Researcher: A methionine on a helix of fatty acid-binding protein 5 sits amid the surface that this 87-residue minibinder covers.

The target sequence is: MASLKDLEGKWRLMESHGFEEYMKELGVGLALRKMAAMAKPDCIITCDGNNITVKTESTVKTTVFSCNLGEKFDETTADGRKTETVCTFQDGALVQHQQWDGKESTITRKLKDGKMIVECVMNNATCTRVYEKVQ

The starting design is: ELSEEERERFLEVMEALLEELMEEMARRQGAEEARRFRKFAFKVLRQAESPEEIVEVMADILSYVLEDVSMEDALEAFREILRRFRQ

How do they meet?

Modeller: Every structure here is computed, and each verdict on binding comes from the modelled interface rather than from a measurement. That methionine is the target's Met35, in a largely greasy helical patch with Leu30, Ala31, Leu32 and Met38. Nearby, a target loop carries Ser58, Thr59, Val60 and Lys61. The binder faces the site with its second and third helices. Each design is compared with the parent sequence, meaning the best one so far.

Researcher: What happens with A41E, in the binder's second helix?

Modeller: It is predicted to bind far worse. Ala41 only grazes the target's Met35, and with glutamate there the complex has no reliable modelled arrangement. A longer, charged side chain probably fits poorly beside that greasy residue.

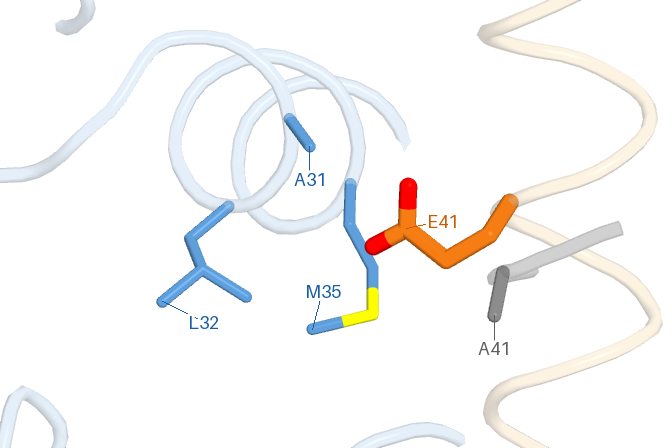
A41E near the target's Ala31, Leu32 and Met35, with the old side chain gray, the new one orange and target residues blue. Only one of the repeated predictions is pictured each time, with dashes for its possible hydrogen bonds; the text goes by what most predictions agree on, which may be fewer bonds.

Researcher: And F37I, a turn earlier in that helix?

Modeller: This design is predicted to bind worse. Phe37 rests against the target's Leu32 and Met35, whereas isoleucine loses Leu32 and only brushes Met35 and Val60. Both side chains are hydrophobic, so the ring's reach and flat shape seem to matter.

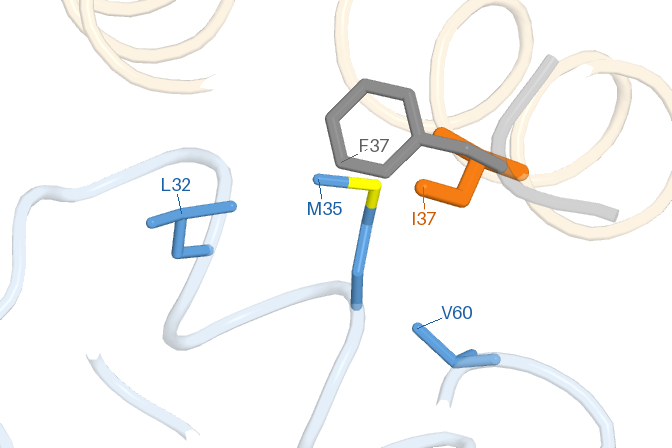
F37I with the target's Leu32, Met35 and Val60.

Researcher: What does F40Y do?

Modeller: Predicted binding is about the same. Phe40 lies between the target's helical Met35 and Met38 and its loop residues Thr59 and Val60. Tyrosine keeps those contacts and adds a hydrogen bond to Thr59. That brings no evident gain, perhaps because a hydroxyl must give up water to make such a bond.

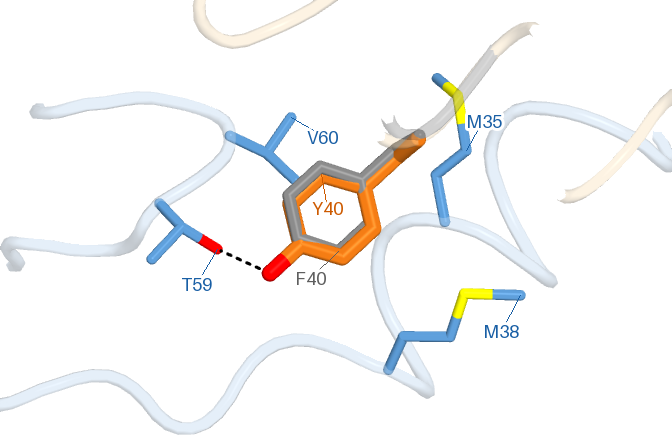
F40Y with the target's Met35, Met38, Thr59 and Val60.

Researcher: How about E33D, also in the second helix?

Modeller: The complex is predicted to be about as stable as before. Glu33 just reaches the target's Lys61, while the shorter aspartate, which keeps the negative charge, skims Val60. The contact that the binder's Phe40 makes with Val60 passes to Phe37. The parent sequence stays as it is.

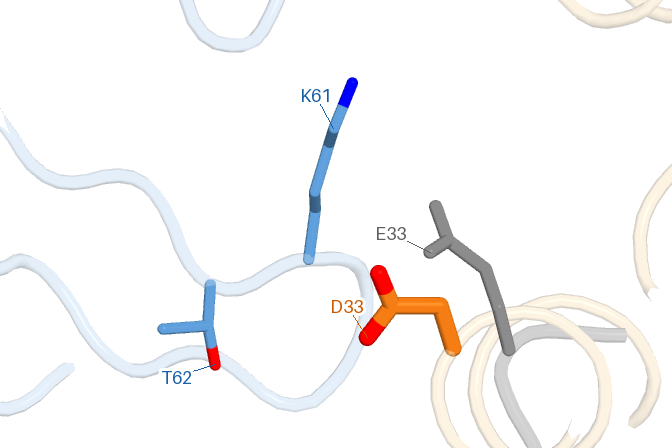
E33D beside the target's Lys61 and Thr62.

Researcher: In the third helix, what comes of D60A?

Modeller: The substitution is predicted to destabilize the complex severely. Asp60 sits against the target's Gly29 and Ala31 and hydrogen-bonds to the backbone of Leu30, Ala31 and Leu32. Backbone NH groups at the start of a helix lack partners within it, and a carboxylate is well suited to cap them. Alanine cannot do this, which likely explains why the variant has no dependable placement on the target.

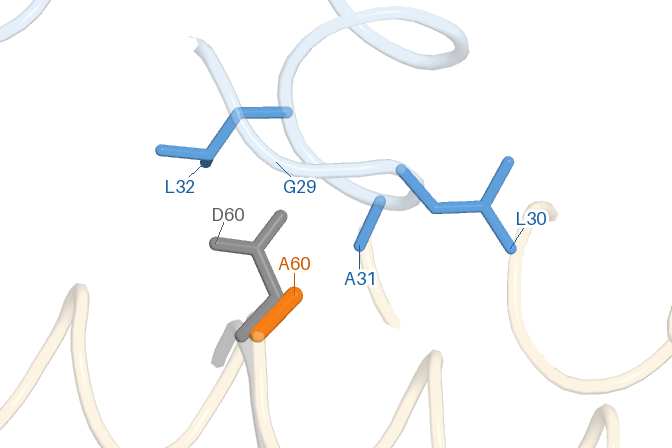
D60A overlaid on the parent's pose, with the target's Gly29, Leu30, Ala31 and Leu32.

Researcher: Back in the second helix, what about K43F?

Modeller: It makes little difference to predicted binding. Lys43 leans on the target's Met38, and phenylalanine does likewise, while the binder's Ile61 picks up a contact with Met35. The carbon stretch of lysine may already serve Met38 as well as a ring does.

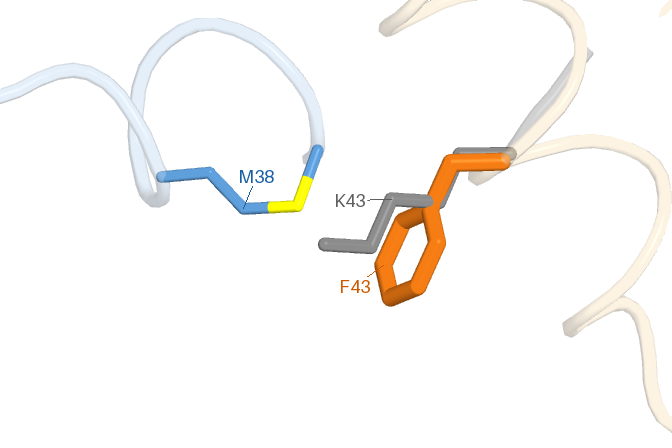
K43F next to the target's Met38.

Researcher: How does V57P, in the third helix, fare?

Modeller: Much worse binding is predicted. Val57 nestles against the target's Leu30 and Ala31, and the proline design cannot be placed with confidence. Proline lacks the backbone NH that a helix needs, so it may distort the segment that also presents the binder's Asp60.

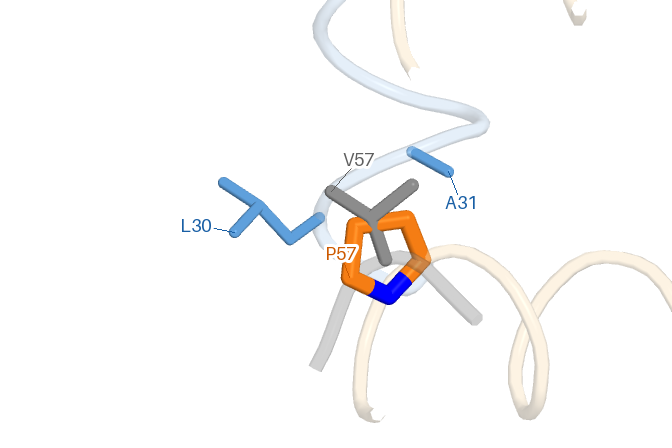
V57P with the target's Leu30 and Ala31.

Researcher: And V44W, in the second helix?

Modeller: This is predicted to destabilize the complex greatly. Val44 fits against the target's Ala31, Lys34 and Met35, but with tryptophan no convincing bound arrangement emerges. The likely reason is that valine already fills the space, leaving no room for an indole.

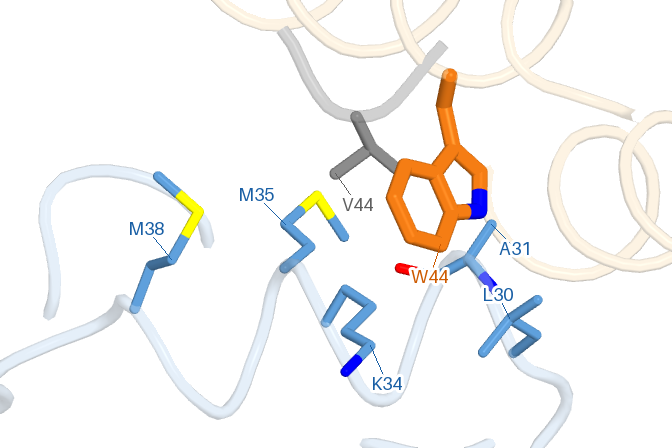
V44W with the target's Leu30, Ala31, Lys34, Met35 and Met38.

Researcher: What about M25Y, in the first helix?

Modeller: The design is predicted to bind better, and it becomes the parent sequence. Neither methionine nor tyrosine touches the target consistently in this comparison, so the contacts do not explain the gain. An effect on the binder's own helix packing is possible, but that is conjecture.

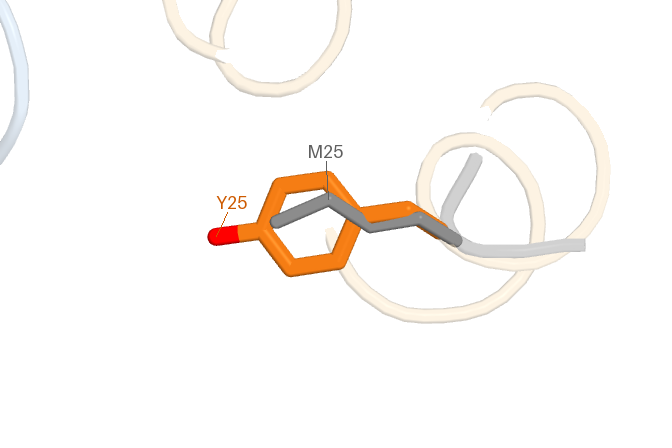
M25Y, with no target residue close enough to be drawn.

Researcher: With Tyr25 in place, what does A41W do?

Modeller: It is predicted to bind far worse. Alanine's light touch on the target's Met35 gives way to a complex with no trustworthy pose. Glutamate and tryptophan differ sharply in chemistry, yet both are much larger than alanine, so lack of room is the simplest inference for the pair.

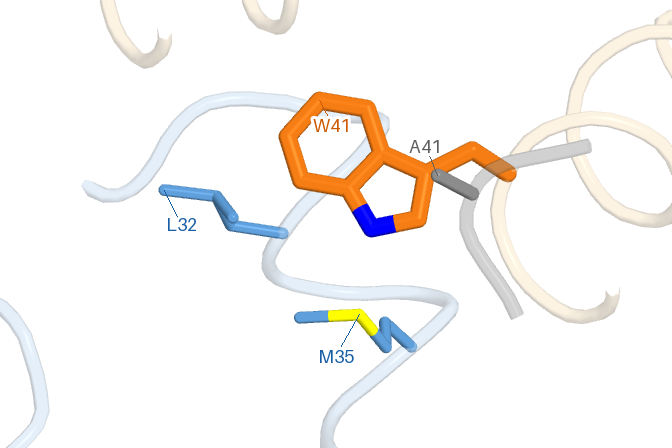
A41W near the target's Leu32 and Met35.

Researcher: How does F40H turn out?

Modeller: It is predicted to stabilize the complex, and His40 joins Tyr25 in the parent sequence. Histidine keeps phenylalanine's contacts with the target's Met35, Met38, Thr59 and Val60, and the binder's Arg36 gains a hydrogen bond to the backbone of Ser58. Tyrosine also adds polarity here but is neutral in effect, so the smaller ring may be what helps, letting the binder settle against the loop.

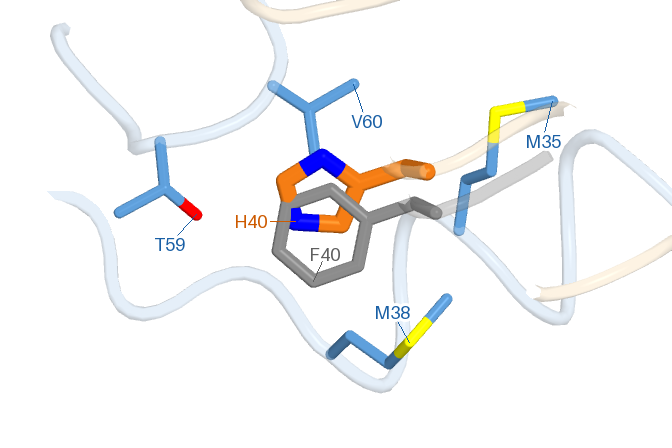
F40H with the target's Met35, Met38, Thr59 and Val60.

Researcher: What is the result of F37L?

Modeller: Predicted binding is much worse. Leucine still meets the target's Met35 but gives up phenylalanine's contact with Leu32. The binder's Arg36 also loses its hydrogen bonds to the Ser58 backbone and Thr62, and its Glu53 loses a salt bridge to Lys34. Both isoleucine and leucine miss Leu32, which suggests that the ring seats the binder by spanning Leu32 and Met35.

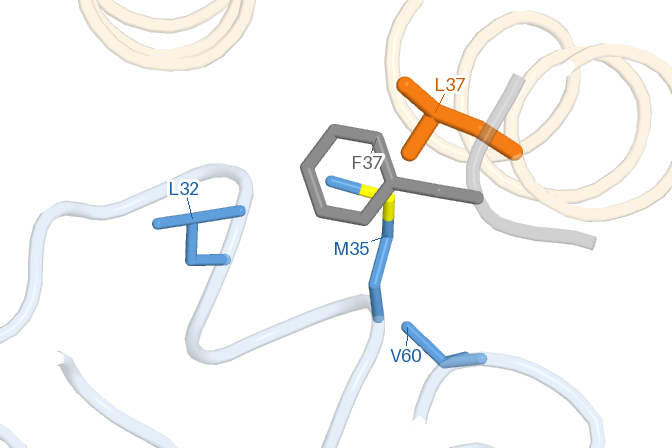
F37L with the target's Leu32, Met35 and Val60.

Researcher: And E33K?

Modeller: The substitution is predicted to destabilize the complex markedly. In the parent sequence, Glu33 lightly touches the target's Val60, Lys61 and Thr62, while lysine makes no lasting contact. The binder's Asp60 gains a contact with Leu32, but Arg36 loses its bonds to Ser58 and Thr62, and the salt bridge from Glu53 to the target's Lys34 goes too. Since aspartate is tolerated, a positive charge facing the target's Lys61 is a plausible cause.

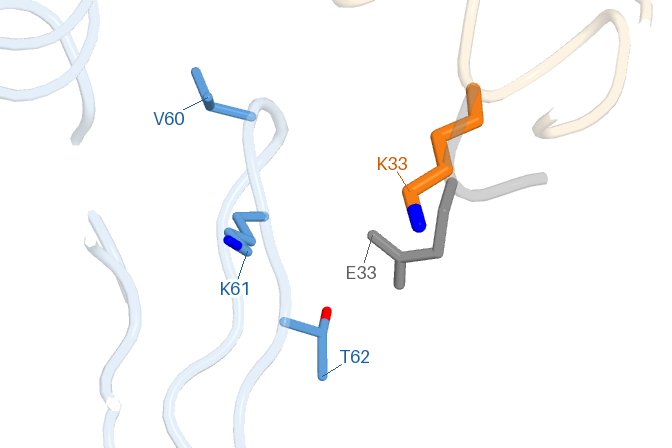
E33K beside the target's Val60, Lys61 and Thr62.

Researcher: What about E67Q, in the loop after the third helix?

Modeller: Predicted binding hardly changes, and the substitution is not kept. Glu67 makes only glancing contact with the target's Lys82, and glutamine similarly brushes Gly80 and Lys82. At this edge of the interface, the charge seems to count for little.

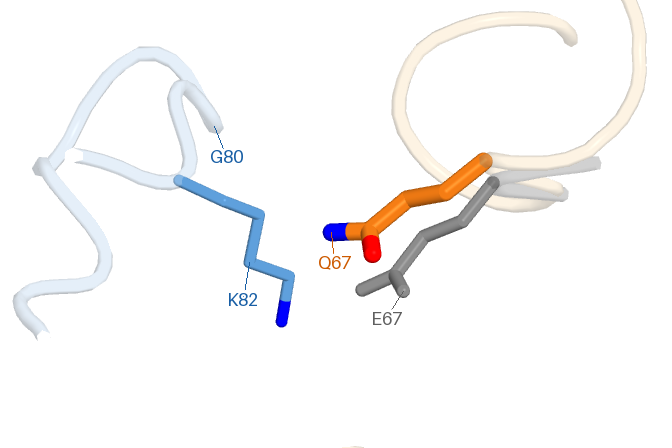
E67Q near the target's Gly80 and Lys82.

Researcher: What does K43I bring?

Modeller: Better binding is predicted, so Ile43 enters the parent sequence. Like lysine, it lies against the target's Met38, and the unchanged partner leaves the gain unexplained. Phenylalanine makes no difference here, so removing the charge or adding hydrophobic surface is unlikely to be enough. A compact, branched side chain may simply fit the methionine more closely.

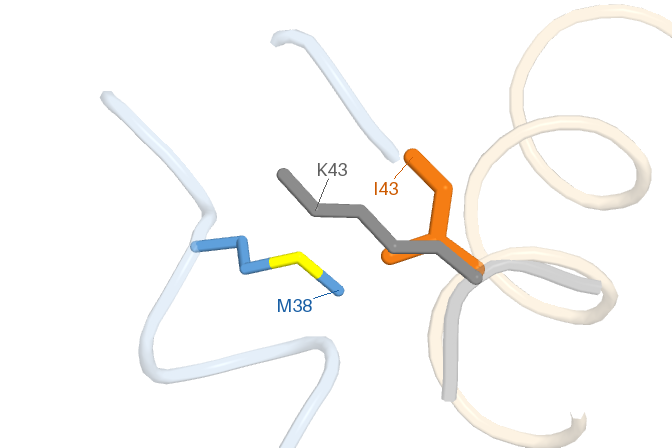
K43I next to the target's Met38.

Researcher: On that background, how does E33I do?

Modeller: It is predicted to bind far worse. In this parent, Glu33 lies along the target's Lys61, forms a salt bridge with it and hydrogen-bonds to the Thr62 backbone. Isoleucine holds no regular contact. The binder also loses the bond from Arg36 to the Ser58 backbone, the contact of His40 with Thr59 and the bond from Tyr64 to the Ala78 backbone. Taken with aspartate and lysine, this points to a need for an acid at position 33, beyond merely avoiding a positive charge.

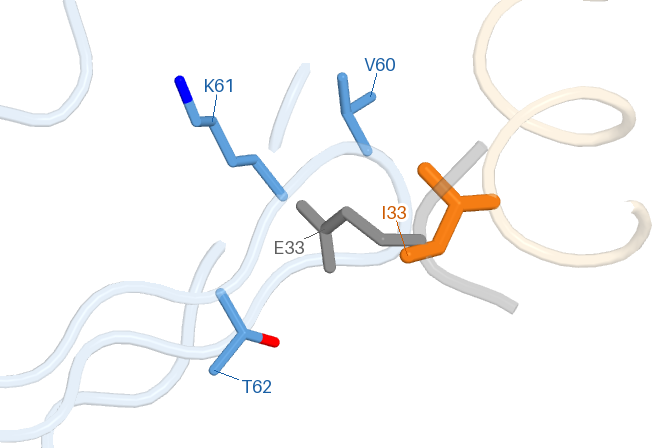
E33I beside the target's Val60, Lys61 and Thr62.

Researcher: And R36I, in the same helix?

Modeller: A large loss of complex stability is predicted. Arg36 stretches along the target's Thr59 and Val60 and hydrogen-bonds to the Ser58 backbone and Thr62. Isoleucine retains only Thr59. Farther off, the binder's Glu53 lets go of Leu30 and Lys34, and its Tyr64 loses the bond to Ala78. Arginine's long arm and hydrogen-bond donors apparently fasten this loop in a way that a short hydrocarbon cannot.

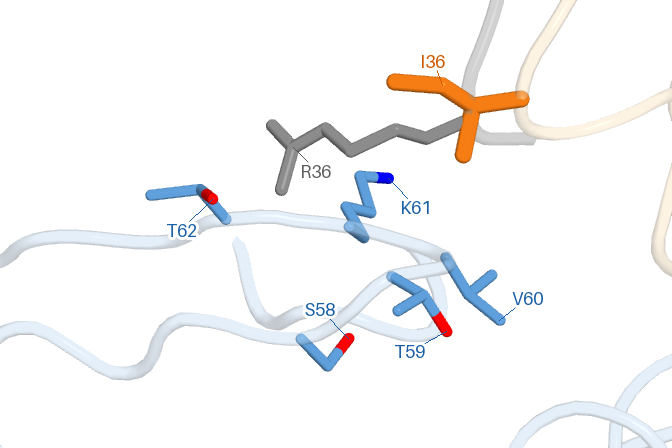
R36I with the target's Ser58, Thr59, Val60, Lys61 and Thr62.

Researcher: Which design is best overall?

Modeller: The one carrying M25Y, F40H and K43I, which is predicted to bind far better than the starting design and has a confidently modelled interface. In this complex, the binder's Tyr25 does hydrogen-bond to the target's Lys61, although that bond is not evident when the tyrosine first appears.

Its sequence is: ELSEEERERFLEVMEALLEELMEEYARRQGAEEARRFRKHAFIVLRQAESPEEIVEVMADILSYVLEDVSMEDALEAFREILRRFRQ

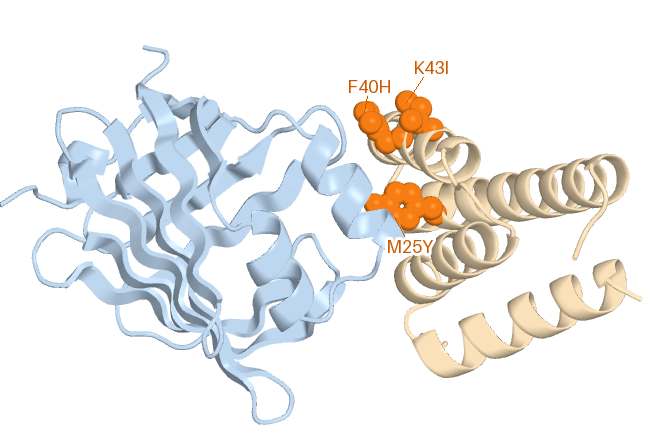
The whole final complex, with the target pale blue, the binder pale orange and side chains that differ from the start as orange spheres.

Researcher: What, then, does this target want from a binder?

Modeller: The predictions favor closely fitted side chains over its helical patch. On the binder, that means phenylalanine at 37 spanning the target's Leu32 and Met35, histidine at 40 between the methionines and the loop, and isoleucine at 43 against Met38. They also favor small alanine at 41 and compact valines at 44 and 57.

Around this core, they favor polar anchors: Asp60 capping the target's helix at Leu30 to Leu32, Arg36 bonding to Ser58 and Thr62, and an acid at 33 facing Lys61. Tyrosine is preferred to methionine at 25, for uncertain reasons. The binder's Glu53 and Tyr64 add modelled contacts but are never varied, and the charge at 67 appears dispensable despite a salt bridge to the target's Lys82 in the final complex.

The changes to avoid, on these predictions, are bulk at 41 or 44, proline at 57, an aliphatic replacement for the ring at 37, and loss of the charged groups at 33, 36 or 60.